Scientist: How does a small helical binder cover a patch where greasy side chains sit among charged ones? The target is a PTS EIIA type-2 domain-containing protein from Leptotrichiaceae, and the binder is a 63-residue minibinder.

Target: MFQKEDIYLDVDAKNYIELFEKMAKVFKEKRYVKETYLKSVLEREKKYPTGFEFDGYNIGLPHTDAEHISVQKIILIRLKNEIEYREVVTNKKIPIKIFIMLLIKNGEDQTTILGKLIEIIGEKEFYRKVSEAKKVEDLKELYE

Starting binder: KTRNELFVDRTKLVLRLIAAGGNVHDPSTLTDEQKREIAKARKDNGVTEEQFIRLFDAFDPFQ

Folding the sequences together gives this model.
Amino acid sequence: MFQKEDIYLDVDAKNYIELFEKMAKVFKEKRYVKETYLKSVLEREKKYPTGFEFDGYNIGLPHTDAEHISVQKIILIRLKNEIEYREVVTNKKIPIKIFIMLLIKNGEDQTTILGKLIEIIGEKEFYRKVSEAKKVEDLKELYE
Amino acid sequence: KTRNELFVDRTKLVLRLIAAGGNVHDPSTLTDEQKREIAKARKDNGVTEEQFIRLFDAFDPFQ
Repeated sequence: MFQKEDIYLDVDAKNYIELFEKMAKVFKEKRYVKETYLKSVLEREKKYPTGFEFDGYNIGLPHTDAEHISVQKIILIRLKNEIEYREVVTNKKIPIKIFIMLLIKNGEDQTTILGKLIEIIGEKEFYRKVSEAKKVEDLKELYE
Repeated sequence: KTRNELFVDRTKLVLRLIAAGGNVHDPSTLTDEQKREIAKARKDNGVTEEQFIRLFDAFDPFQ
């Protein structure tokens, strides 16, 4: 599901705009996204929040239209500190520290990739392992 | 069902609707079976029609 180079721990961001700006710069440098990606994902998140509440944890799933994506990637991000985000159903403020940024280029793969991903993030053990990791290598079962 | 199980079940429903060309904004795109599945998912998750549309829209970025 994930690749080692697509796991980022202890990212410093004060809010989701700063998070998206930092990661879009990284994705552009790696040629994962087009120049239009940052504006698109910011506009989409404002209109369609992607914060999800689970049993005792929350995860953000920011994404945008495939036309802005050059290379298909699933990016796992843990922040240094929780930031304010919006819950998908109620639009209420929820704290989120773990984000999965979806770079989906091919619509045919969308449902398969998302279907597998939602089962993974629905397990408390996934969140616990990501939260407790000290280094990316502690998460090798996610990328092997 | 736990919150996590409800998340998985309802998101799989949304993904199936998208894959089948169903659009909750336009009920004419939905079969009677799909309408029944949506009603059940709404009851199980305790969400209004508007809130279910938000769940659909959150996973339909690839239009």

Colleague: Binder helix 1 lies along the target's F52, F54, L114, I118 and E119. Helix 3 and the closing loop reach the target's V88, V89, R44 and H63. Every structure and outcome here is computed, with no lab measurement behind it.

Scientist: The first candidate combines the binder mutations V8→H and F62→L. What is the predicted consequence for target engagement?

Colleague: Probably weaker engagement, so the starting design remains the incumbent. In helix 1, V8 rests against the target's E119, while histidine hydrogen-bonds to it and touches I118. In the loop, F62 contacts the target's I104 and Q110, whereas leucine only grazes D65. Either mutation could be responsible.

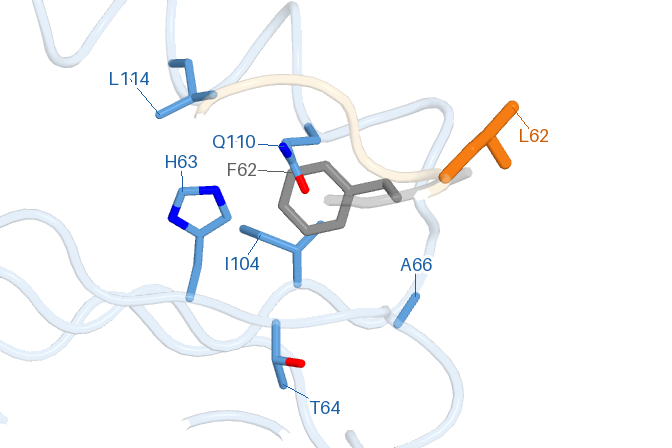
F62→L near the target's H63, I104, Q110 and L114, with the old side chain gray, the new one orange and target residues blue. Here and below, any dashes link polar atoms that lie close in one sampled model; the description keeps to bonds found in a majority of the models.

Scientist: Do T11→I and P61→R together weaken predicted binding?

Colleague: No, they strengthen it, and this candidate becomes the incumbent. Isoleucine in helix 1 keeps threonine's contact with the target's I118 and adds F52, plausibly a better match for two nonpolar partners. Arginine in the loop keeps proline's contact with the target's R44 and adds Y48. The credit belongs to the pair.

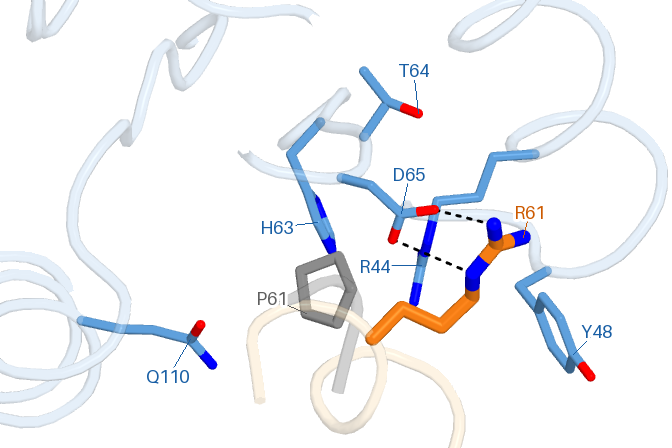
P61→R beside the target's R44, Y48, H63 and D65.

Scientist: Is binding preserved in the F62→S variant?

Colleague: Essentially preserved in the prediction, and the incumbent stays. Its F62 touches the target's H63, I104, Q110 and L114, while serine makes no lasting contact. Binder R61 gains a hydrogen bond to the target's Q110, and the backbone of binder D60 gains one to the target's R44, which may compensate.

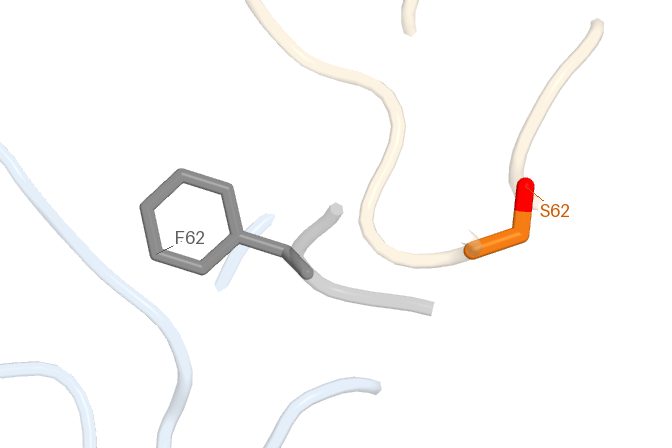
F62→S, with the old binder overlaid on the new pose and no target residue near enough to draw.

Scientist: How would F62→L alone change engagement?

Colleague: It leaves predicted engagement about unchanged. Leucine retains only the target's H63 among the ring's partners, so that packing seems dispensable here. This casts suspicion on V8→H in the first candidate, though the background differs.

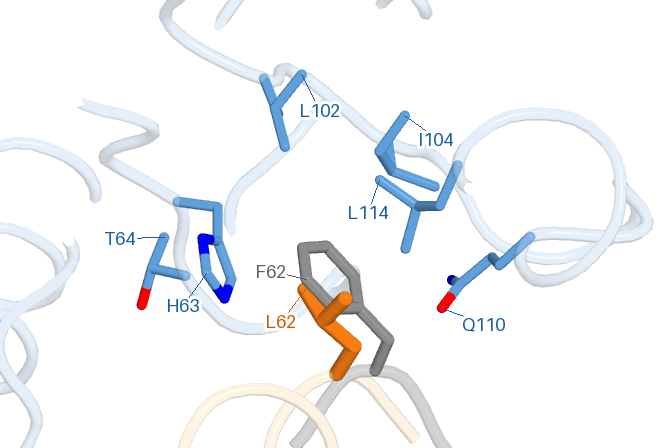
F62→L among the target's H63, I104, Q110 and L114.

Scientist: What should we expect from N4→A with R54→L?

Colleague: Probably much weaker engagement. Binder N4, in helix 1, hydrogen-bonds to the target's Y57 and to the backbone at D55 and G122. Alanine has no amide for that network and just brushes D55. In helix 3, leucine still lies against the target's V89 but loses arginine's hydrogen bond to its backbone. Both mutations remove polar links, and their costs can't be separated.

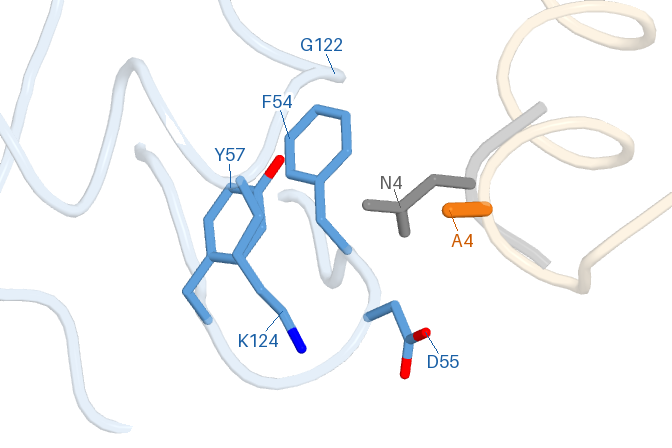
N4→A near the target's F54, D55, Y57 and G122.

Scientist: Does K12→Y weaken binding?

Colleague: Yes, sharply, according to the prediction. K12 in helix 1 forms a salt bridge with the target's E119. Tyrosine trades it for hydrogen bonds to E119 and the G115 backbone, and lies against that glycine. Binder V8 also loses touch with the target's E119. The lost charge or the rigid ring against the target's helix could explain the drop.

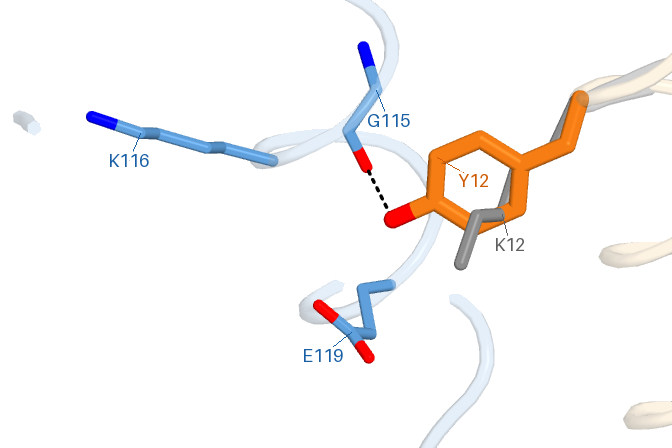
K12→Y beside the target's G115, K116 and E119.

Scientist: Does binding hold up with Q63→H?

Colleague: Yes, it is predicted to be essentially preserved. The binder's terminal glutamine only skims the target's G107 and Q110, and histidine only skims Y48. Nearby loop contacts shuffle, but neither side chain appears to contribute much.

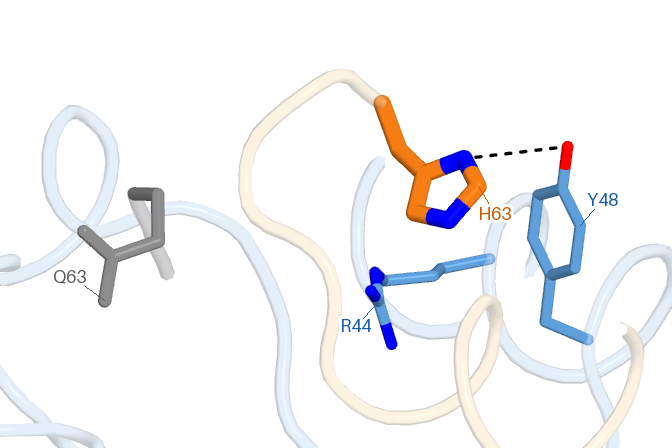
Q63→H near the target's R44 and Y48, with the old binder overlaid on the new pose.

Scientist: What would R61→Q do to engagement?

Colleague: It leaves modelled engagement much the same, so arginine stays. Glutamine gives up the target's R44 and Y48 and leans on H63 instead. The positive charge at this loop position therefore seems unnecessary.

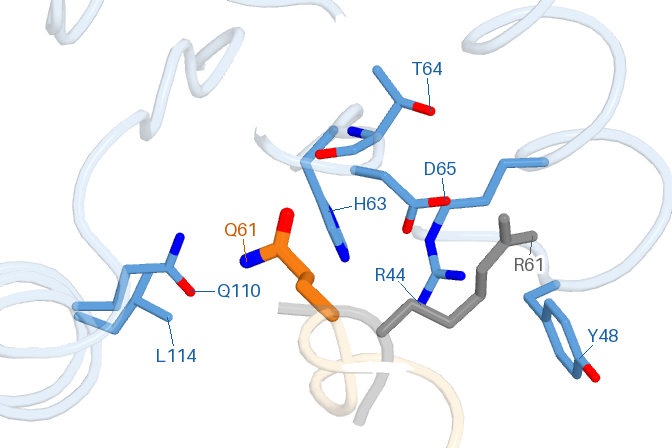
R61→Q among the target's R44, Y48, H63 and D65.

Scientist: What is the predicted consequence of R61→I?

Colleague: Probably stronger engagement, making this the new incumbent. Isoleucine lets go of the target's Y48 but nestles against R44, H63, T64 and D65. Binder D60 also gains a salt bridge to the target's R44. Glutamine removes the charge without a benefit, so the branched, nonpolar shape is the likelier explanation. Even polar residues offer carbon surfaces to rest on.

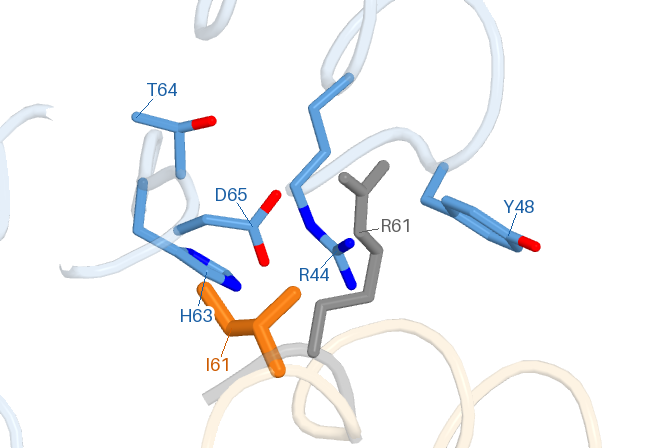
R61→I beside the target's R44, H63, T64 and D65.

Scientist: Do R3→H and L15→A, both in helix 1, weaken binding?

Colleague: Yes, they are predicted to. Histidine replaces R3's salt bridge to the target's E53 with a hydrogen bond to that residue's backbone, and adds contact with F54. L15 covers the target's T111 and L114, whereas alanine reaches only T111. A charge pair and some nonpolar cover disappear together, so neither is singled out.

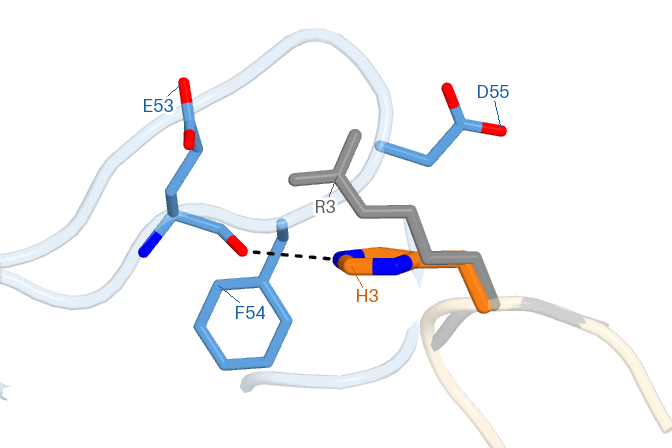
R3→H beside the target's E53, F54 and D55.

Scientist: Is binding preserved with K12→L and A20→K?

Colleague: Essentially yes, in the prediction, and the incumbent stands. Leucine lies against the target's G115 and E119 without a salt bridge. Binder position 20 has no consistent target contact either way. The salt bridge thus looks replaceable, which suggests that tyrosine's problem at position 12 is its shape or bulk.

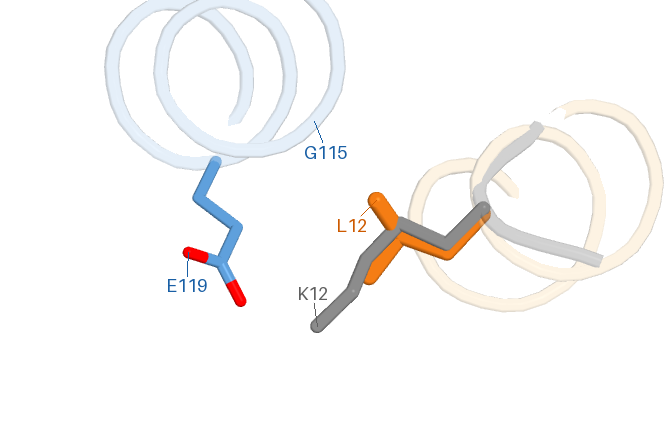
K12→L near the target's G115 and E119.

Scientist: How would L55→M change engagement?

Colleague: Predicted engagement stays about level. Binder L55, in helix 3, sits against the target's V88 and V89. Methionine keeps both and also reaches F52, without an evident benefit. Either nonpolar chain seems to suit this spot.

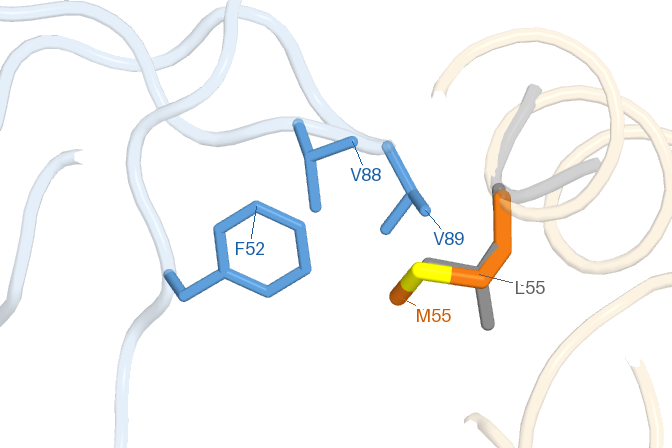
L55→M beside the target's F52, V88 and V89.

Scientist: What do you predict for L15→A combined with D57→T?

Colleague: Probably far weaker engagement. Alanine hardly reaches the target's T111 and L114, which leucine covers. In helix 3, threonine keeps aspartate's backbone hydrogen bond to the target's R44 and its contact with Y48. Nearby, however, binder D60 loses its salt bridge and I61 loses part of its packing. Both candidates with L15→A decline, which hints that leucine matters, but each carries a second mutation.

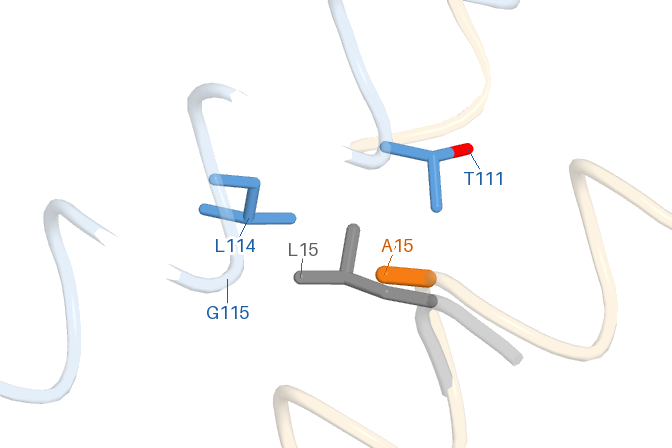
L15→A near the target's T111, L114 and G115.

Scientist: Does R3→M weaken binding?

Colleague: No, predicted binding looks unaffected. Methionine keeps arginine's contact with the target's D55 and drops the salt bridge to E53. That bridge appears optional, which points more toward L15→A in the earlier pairing with R3→H, although histidine could carry its own cost.

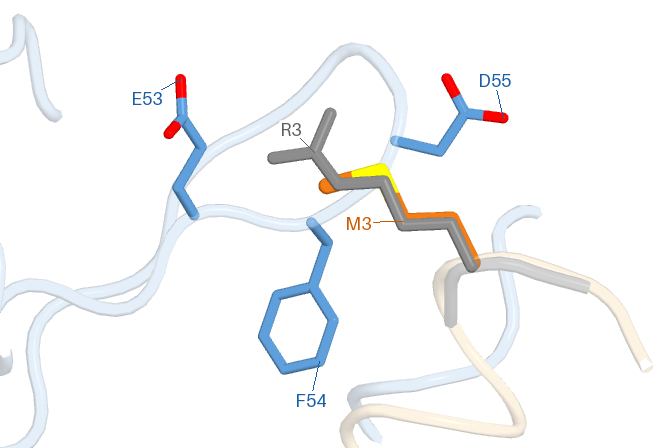
R3→M beside the target's E53, F54 and D55.

Scientist: Is binding maintained in the F62→W variant?

Colleague: No, the prediction has it reduced. Tryptophan hydrogen-bonds to the target's Q110 but loses phenylalanine's contacts with H63, I104 and L114. Binder D60's salt bridge goes too, as does binder I61's contact with the target's D65. Since smaller residues are tolerated in the previous incumbent, the larger ring may be unsettling the loop.

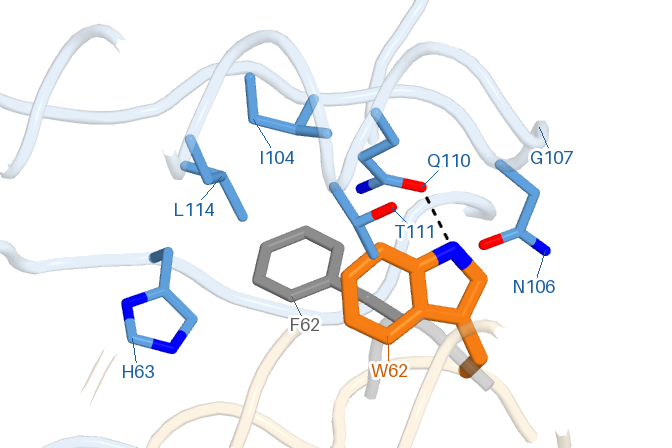
F62→W among the target's H63, I104, Q110 and L114.

Scientist: How would R3→N with I11→V affect engagement?

Colleague: They weaken predicted engagement. Asparagine has no stable hold on the target, where arginine reaches E53 and D55. Valine, one carbon shorter than isoleucine, keeps the target's I118 but loses F52. That fits the idea that reaching F52 helps, though the change at binder position 3 may share the blame.

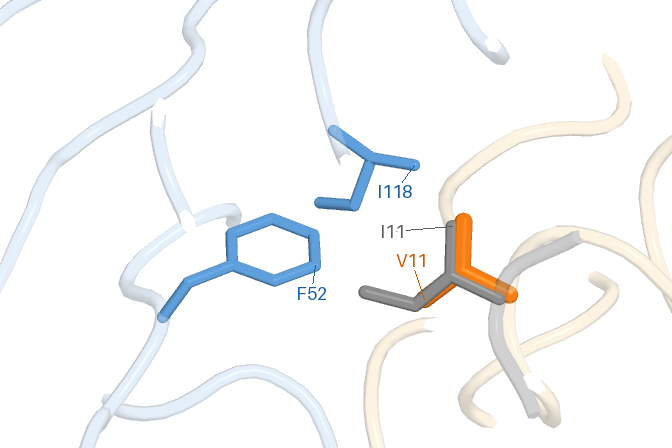
I11→V beside the target's F52 and I118.

Scientist: What is the expected consequence of D57→Y?

Colleague: Probably much weaker engagement. The binder's tyrosine keeps the same backbone hydrogen bond to the target's R44 and the same contact with Y48, so the contacts don't explain it. Losing a negative charge near that arginine might matter, and D57→T loses it too, but that is only an inference.

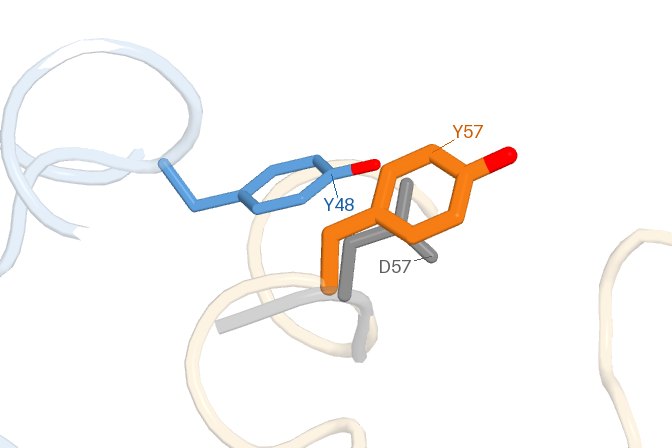
D57→Y beside the target's Y48.

Scientist: Do F7→L and A58→W weaken binding?

Colleague: Yes, severely, in the prediction. F7 in helix 1 spans the target's F52, E53 and F54, while leucine keeps only F54. In helix 3, A58's backbone hydrogen-bonds to the target's H63. Tryptophan instead bonds to the target's P49 backbone and presses on T50, F52, L61, H63 and V88. Binder D57 loses its hydrogen bond to the target's R44, so the ring may be displacing helix 3, though the shrinkage at position 7 could also contribute.

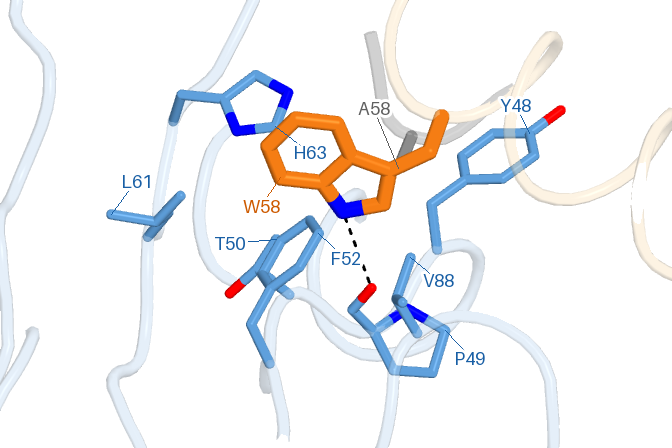
A58→W among the target's P49, T50, F52, L61, H63 and V88.

Scientist: Is binding preserved with F7→W?

Colleague: No, it is predicted to be reduced. Tryptophan keeps the target's F52 and F54, adds V88 and V89, and hydrogen-bonds to the E53 backbone. Farther away, binder A19 loses the target's T111 and binder D60 loses its salt bridge. The bigger ring may gain local contacts by shifting the whole binder.

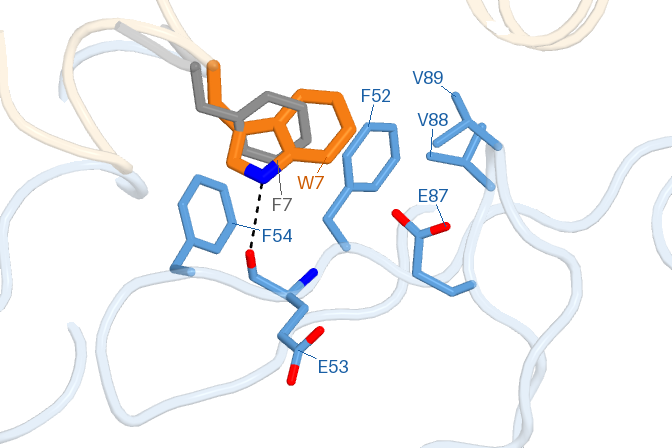
F7→W beside the target's F52, E53, F54, V88 and V89.

Scientist: Which design comes out best overall?

Colleague: The incumbent carrying T11→I and P61→I, the latter reached by way of arginine. Its predicted binding is far better than the starting design's, and the modelled interface is confident.

Final binder: KTRNELFVDRIKLVLRLIAAGGNVHDPSTLTDEQKREIAKARKDNGVTEEQFIRLFDAFDIFQ

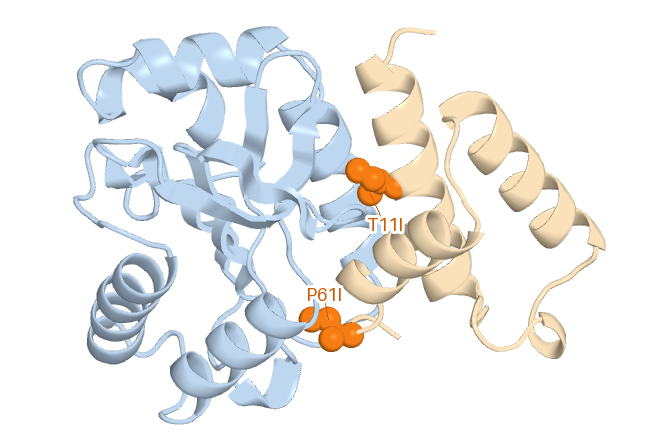
The final complex, with the target pale blue, the binder pale orange and the side chains that differ from the start as orange spheres.

Scientist: So what does this target want from a binder?

Colleague: The predictions favor a closely fitted nonpolar face on helix 1: phenylalanine at 7 against the target's F52 and F54, isoleucine at 11 between its F52 and I118, and leucine at 15 over its T111 and L114. They favor keeping binder N4 and R54 for their hydrogen bonds. The support for positions 4, 11, 15 and 54 comes only from paired mutations.

Toward the binder's other end, they favor leucine or methionine at 55, aspartate at 57 and isoleucine at 61, with D60 able to pair with the target's R44. Keeping alanine at 58 also looks prudent. Binder positions 3, 12, 62 and 63 accept some substitutions, and the salt bridges from 3 and 12 each appear optional.

What the predictions disfavor most consistently is added aromatic bulk: tyrosine at binder position 12 or 57, and tryptophan at 7, 62 or, less certainly, 58. On this surface, extra contacts seem to help only when the rest of the interface can stay in place.